Side-chain swaps in a minibinder against a GNAT-family acetyltransferase

The target, a GNAT-family acetyltransferase from the Terrabacteria group (possibly one domain of it): MGNTNIRVATVEDARYIQEIYAPYVLNTAITFEEVVPSVEEFQERIAKTLEAFPYLVLEEEKEIVGYAYAGRFSQRAAFDWSTEVSIYISLEHQRKGFGKLLYTELEKQLLKLGYQNIYACVAVPEVEDEYLTNNSLSYHQYLGFKECGRFENCGCKFNRWYHIVWLQKHAATKIPTDRPKKFKGL

The starting design, a 92-residue minibinder: SPYGIDAPGTEERIQGLRRYNRQLAANYRNAASMSPEEREALKAELRAGLAEVQAAQAKMSKSDTTGSGQTERQSADFAVLYIKRLLRKLSQ

Folding the sequences together gives this model.
């Protein structure tokens, strides 16, 4: 609808990224964090991620309306071709296709770098409530992710137990010859 | 206050701030479909809400290290930001 643009995040974006994330922390079980990270902590997270991985923002009409980033799936070297991704869309701008735009660009960049396996970690409820529905799970499945693992009642927030589901998109079919490259920008 | 942001108990105030923040997000999503009369009524409600939340902020102890105290402070701080953002949107 409006003019949209995807670009690499900078540490100057940290305040706006925090503003997008805060209601997820304070009002939902979509994240298991209980305290909103400071702007300074977001600056550090953005800078650290960008040493090797994409950290992208989506702008609509010069307003940041979403962000997405990747990191290592795990620390041991055999996991080097696997990455975990996270995406957050402003609650004020949902249902405009912005998640798909961000995810498509993030996925493109990760595949270009040589990643073979992409994972997402999603909180799900036993029974939907005011803090968590199945919308995030359904949205990731719409994006092409498939469930590959489930950890039942592994997180407690708002005095309620929630599950984590691991989802996978892209699974390696060939033995790689080179390690993934570091992200250098769009 | 219809949301209980000035209630005597910390947990009750936190729940009030959560309800208010959910309503702010809903009002933001619906703003484009509001009539001019609805927009002016909402702006008046937001100005009153801003004053209420800022008064609650002034009463909060910054030395409270409990998880509930931190949750209340953050919920109020971000409510102020979202109220101001919505007021700007309604004034465009």
């Amino acid at each position: 609808m409006g003019n949209t643009n995807i670009r690499v995040a900078t540490v100057e974006d940290a305040r706006y990224i925090q503003e997008i994330y805060a209601p997820y922390v304070l009002n939902t079980a979509i994240t298991f964090e209980e305290v909103v990270p400071s702007v300074e902590e977001f600056q550090e997270r953005i800078a650290k991620t960008l040493e090797a991985f994409p950290y992208l923002v989506l702008e609509e009409e010069k307003e940041i309306v979403g962000y997405a980033y990747a990191g290592r799936f795990s620390q041991r070297a055999a996991f080097d071709w696997s990455t975990e991704v996270s995406i957050y869309i402003s609650l004020e701008h949902q249902r405009k296709g912005f998640g798909k735009l961000l995810y498509t660009e993030l996925e493109k960049q990760l595949l270009k770098l040589g990643y073979q396996n992409i994972y997402a970690c999603v909180a799900v409820p036993e029974v939907e409530d005011e803090y968590l529905t199945n919308n995030s799970l359904s949205y990731h499945q719409y994006l092409g992710f498939k469930e590959c693992g489930r950890f039942e009642n592994c997180g407690c927030k708002f005095n309620r137990w929630y599950h984590i589901v691991w989802l996978q998109k892209h699974a390696a079919t060939k033995i790689p010859t080179d390690r993934p490259k570091k992200f250098k920008g769009l | 206050s219809p949301y209980g942001i000035d209630a005597p108990g910390t947990e009750e105030r936190i729940q009030g701030l959560r309800r208010y923040n959910r309503q702010l997000a809903a009002n933001y999503r619906n703003a484009a479909s509001m009539s001019p009369e609805e927009r002016e009524a909402l702006k008046a409600e937001l100005r009153a809400g801003l004053a209420e939340v800022q008064a609650a902020q002034a009463k909060m102890s910054k030395s409270d290290t409990t998880g509930s105290g931190q949750t209340e402070r953050q919920s109020a701080d971000f409510a102020v930001l979202y109220i101001k953002r919505l007021l700007r949107k309604l004034s465009q």

The site combined a helical stretch of the target, including E19, P23 and L26, with nearby loops bearing V35, V36, E92 and H93. Binder helix 3 lay against the helical stretch and the valines, its R85 forming salt bridges with target E19 and E92. From binder helix 1, R18 reached target L26 and F158, while Y28 and R29 met the E92 loop. All structures and binding effects here came from calculation, not experiment. Each mutant was built on and compared with the best design so far, called the working design.

The first mutant combined R22V, Q70S and F78Y, and came out far behind in the prediction. Binder position 22 lost its faint touch on target E130, and the short serine at 70 no longer reached target V35. Binder Y78 hydrogen-bonded to target Q18 and traded V36 for L26. The loss could not be assigned to any one swap.

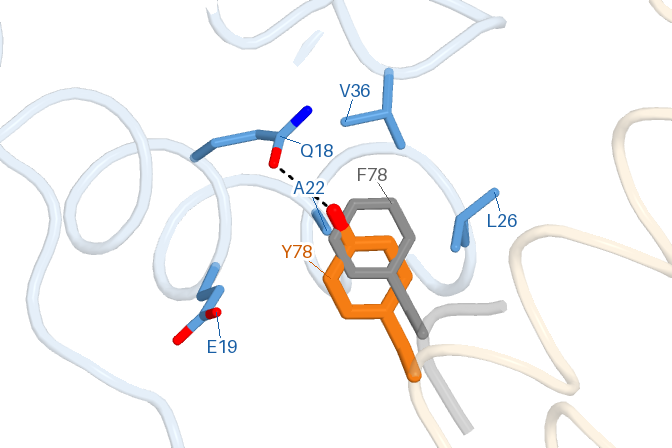
F78Y near target Q18, E19, A22, L26 and V36, with the old side chain gray, the new one orange and target residues blue. These views use one predicted model apiece and draw its polar contacts as dashes; only those that persist from model to model count as bonds in the text.

Y82L was less likely to bind, by the model. The helix 3 tyrosine had hydrogen-bonded to the backbone of target E19 and rested against P23. Leucine, with no hydroxyl to offer, leaned on target E92 instead. Binder F78 also shifted from target Q18 and A22 to P23, so the change reached beyond one position.

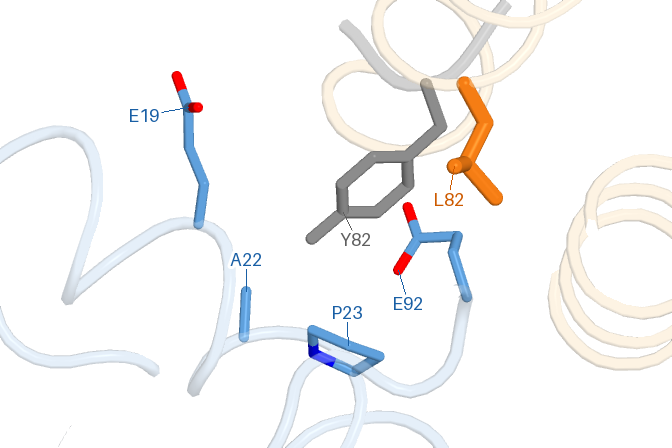
Y82L beside target E19, A22, P23 and E92.

A25I, in helix 1, left the prediction about level. Isoleucine reached target L91 where alanine had no steady contact, and binder R18 gained a backbone hydrogen bond to target N27. Losses elsewhere, including the bond from binder Y82 to target E19, may have offset this. The swap was not kept.

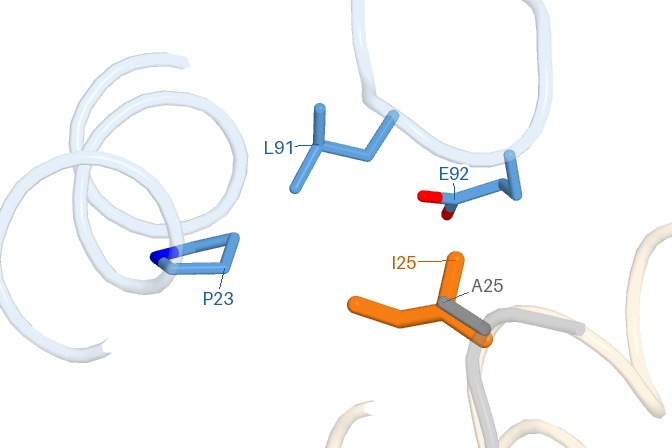
A25I with target P23, L91 and E92.

For F78Y alone, the predicted effect was negative. The ring kept target A22 but left Q18, E19 and V36 for P23 and L26. An added hydroxyl may be awkward on this largely nonpolar patch. The penalty was smaller than in the first mutant, suggesting that R22V, Q70S or both had added to the cost there.

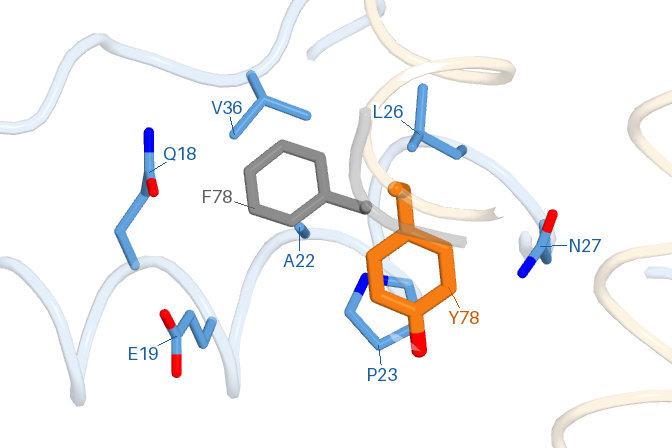
F78Y among target Q18, E19, A22, P23, L26 and V36.

K59A made essentially no difference to the modelled interaction. Neither lysine nor alanine at this helix 2 position held a steady contact with the target, and the starting sequence remained the working design.

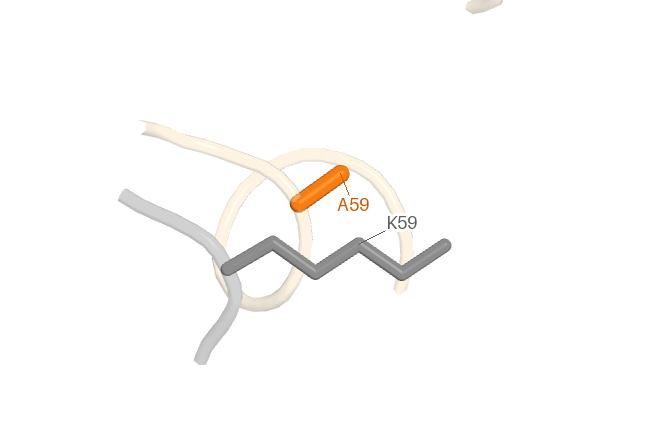
K59A, with no target residue close enough to be drawn.

With G67K, F78L and Y82L together, the modelled interaction got much stronger. The new lysine on helix 3 formed a salt bridge with target E34, where glycine had offered no side chain. Binder L78 settled on target P23 and L26, a nonpolar surface suited to leucine, while L82 lay against target E92. Binder R18 added a backbone hydrogen bond to target N27. Since Y82L alone had been unfavorable, its companions apparently outweighed or altered its effect. All three swaps entered the working design.

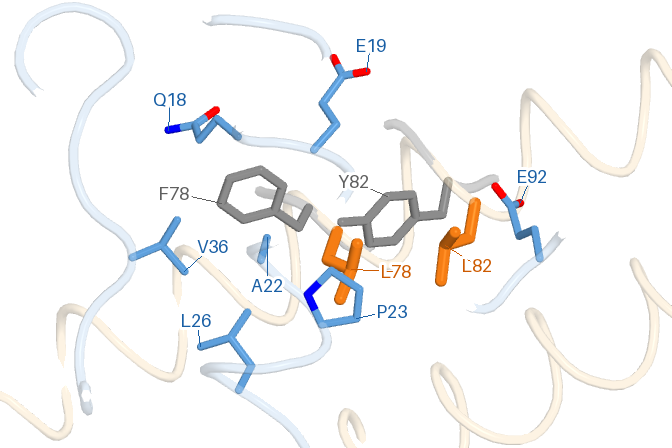
F78L and Y82L with target E19, A22, P23, L26, V36 and E92.

The combination of R22I, Q70I and L78Y was expected to hurt. Binder I70 still covered target V35, but I22 gave up arginine's light contacts with target N27, E130 and Y131. At binder position 78, tyrosine held target P23 without L26, and the backbone bond from binder R18 to target N27 disappeared. Any of these losses could have contributed.

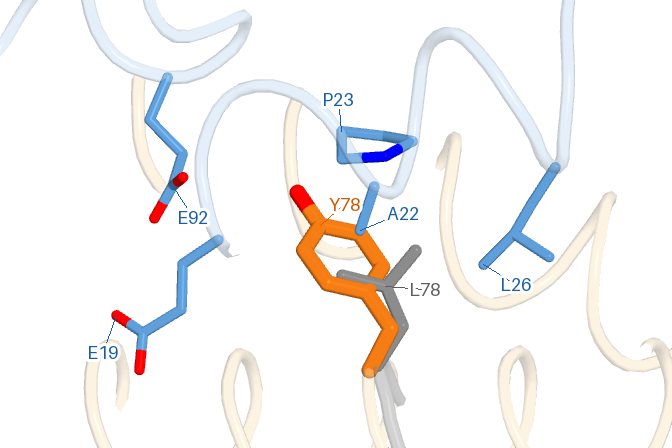
L78Y near target E19, A22, P23, L26 and E92.

A mutant carrying R29Y, L78Y and R85S was much less likely to bind, by the model. It could not be placed reliably on the target, so its contacts were unknown. In the working design, R29 had hydrogen-bonded to the backbone of target L91, and R85 had paired with target E19 and E92. Removing positive charge beside these acids was a plausible cause, as was replacing the leucine on target P23 and L26.

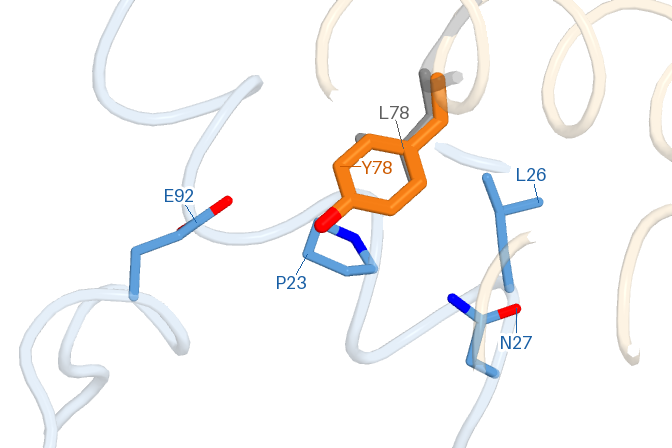
L78Y with target P23, L26, N27 and E92.

Y28F came out about even in the prediction and was not carried forward. Phenylalanine stayed on target E92 but lost H93, and binder R29 and L82 lost their contacts with that loop, while binder R22 gained packing on target E130. The tyrosine hydroxyl appeared dispensable.

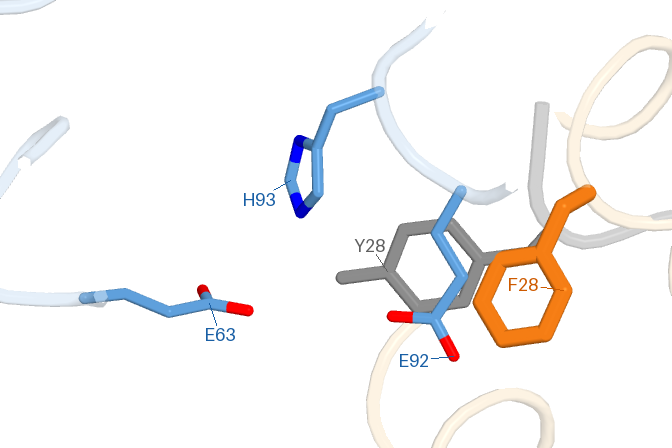
Y28F beside target E63, E92 and H93.

Y28K had a strongly negative predicted effect, and the model found no dependable arrangement for the complex. Lysine might look like a good partner for target E92, but the tyrosine had been packing against that residue and H93. A flexible, charged chain probably could not replace the broad face that tyrosine and phenylalanine share.

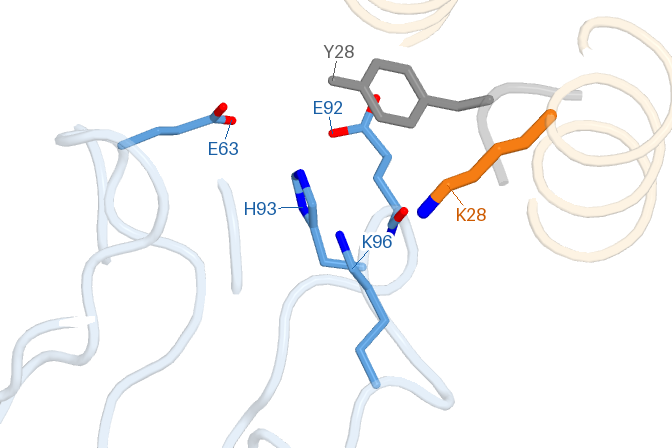
Y28K laid onto the working design's pose, near target E63, E92, H93 and K96.

With L82N, the modelled interaction got much weaker. Leucine had sat against target E92, which asparagine only grazed. Binder R18 also lost its hold on target N27, and binder Y28 left target H93. The polar amide probably lacked the nonpolar surface needed to cover the glutamate's carbon chain and steady the surrounding interface.

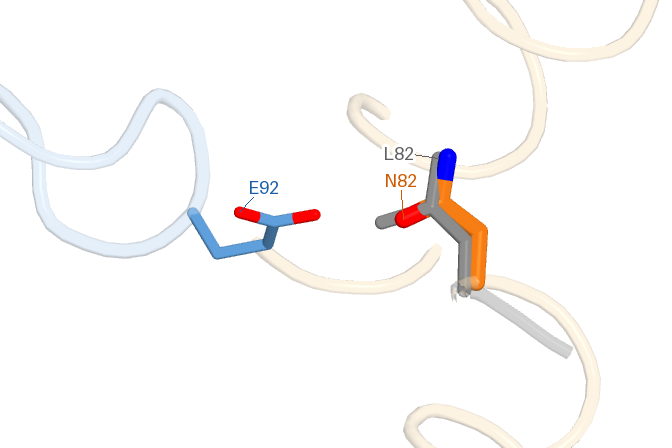
L82N next to target E92.

L78F, which restored the starting residue, fell far behind in the prediction. The ring kept target P23 but lost L26, and binder R18 lost its backbone bond to target N27. This single swap showed that L78 mattered to the earlier gain, at least alongside binder K67 and L82. A compact, branched side chain seemed to fit this patch better than an aromatic ring.

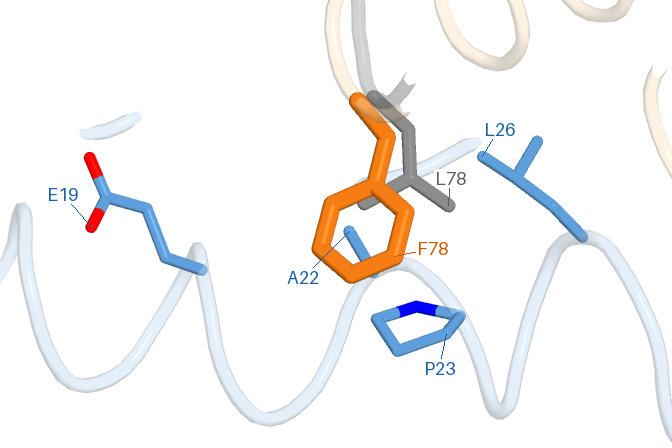
L78F with target E19, A22, P23 and L26.

Together, Q15E, A25Q and Y28M made the design less likely to bind, by the model. Binder E15 kept the hydrogen bond to target Y131, and Q25 reached target L91. Binder M28 held target E92 without H93, while R29 lost its contacts with that loop. Y28F had tolerated similar losses, so the contacts did not readily explain this result.

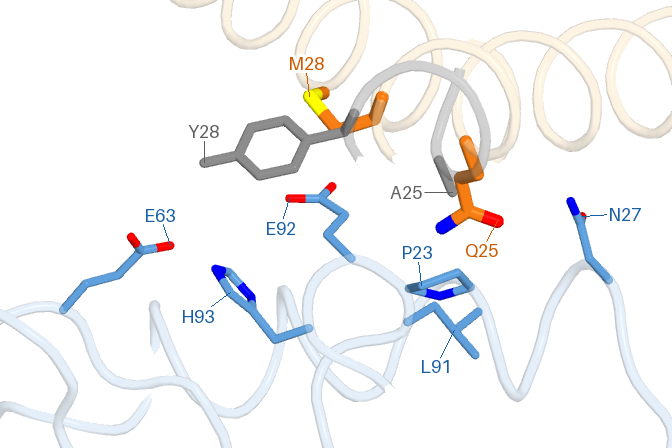
Y28M and A25Q near target P23, N27, L91, E92 and H93.

Y28E, K67R and Q74R in combination were expected to hurt greatly, and no trustworthy placement emerged. The swaps put an acid where the binder's ring had met target E92, changed the partner of target E34, and removed a glutamine that had packed against target L26 and V36 and bonded to the V36 backbone. Charge repulsion and crowding were both plausible, but neither was isolated.

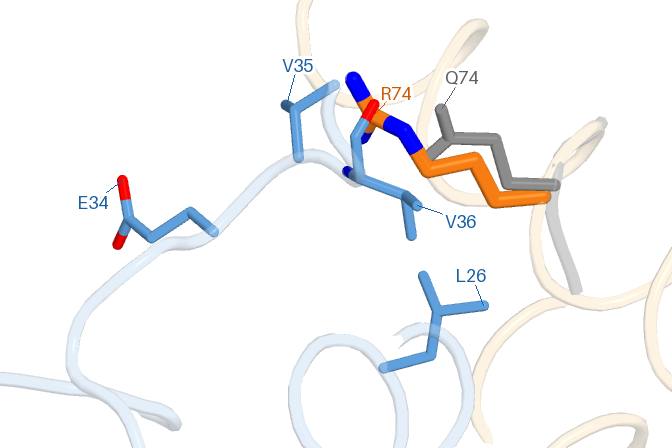
Q74R laid onto the working design's pose, with target L26, E34, V35 and V36.

For R22H, the predicted effect was large and negative. The arginine had only brushed target N27, E130 and Y131. Histidine kept just the touch on N27, and binder R18 lost its backbone bond to that residue. Such small changes hardly accounted for the size of the drop, though arginine's reach and its positive charge near target E130 may have mattered.

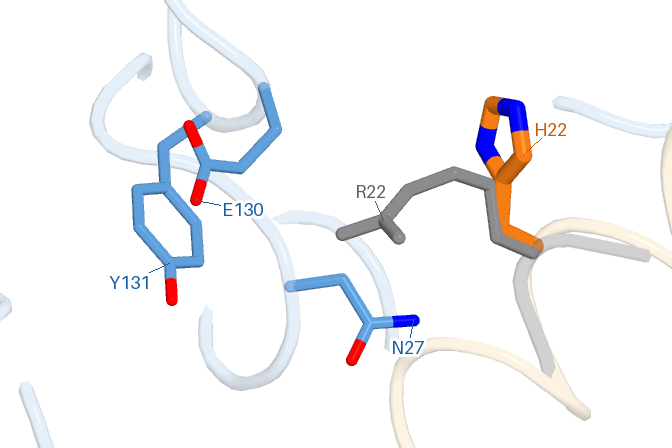
R22H beside target N27, E130 and Y131.

A25I, now tried with the altered helix 3, came out ahead in the prediction and was kept. Alanine had scarcely reached target L91 and E92, whereas the larger isoleucine packed against both. This time no contacts were lost elsewhere, which may explain why a swap that was neutral in the starting design helped here.

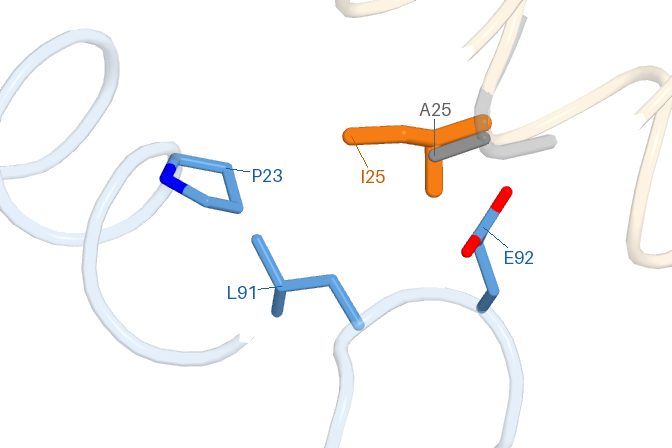
A25I near target P23, L91 and E92.

The best design of the series carried A25I, G67K, F78L and Y82L, and finished far ahead of the start with a confidently predicted interface: SPYGIDAPGTEERIQGLRRYNRQLIANYRNAASMSPEEREALKAELRAGLAEVQAAQAKMSKSDTTKSGQTERQSADLAVLLIKRLLRKLSQ

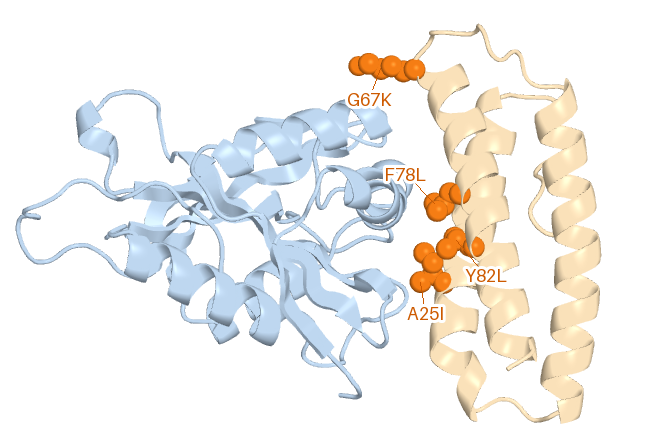
The whole final complex, with the target pale blue, the binder pale orange and side chains that differ from the start as orange spheres.

On binder helix 3, the predictions favor leucine at 78 against target P23 and L26, accompanied by leucine at 82 against target E92, although Y82L alone was unfavorable. The best design flanks these with positive charges, K67 facing target E34 and R85 facing target E19 and E92, and keeps Q74 on the backbone of target V36. None of those three binder positions was tested alone.

On binder helix 1, the predictions favor an aromatic ring at 28 against the target's E92 loop, arginine at 22 despite its light contacts, and isoleucine at 25 on target L91 and E92 once helix 3 carries the swaps above. Binder R18 on target L26 and N27, and R29 on the target L91 backbone, complete that face. The model argues against aromatic rings at binder position 78, asparagine at 82, histidine at 22 and a charged residue at 28, even one that seems to complement a nearby acid.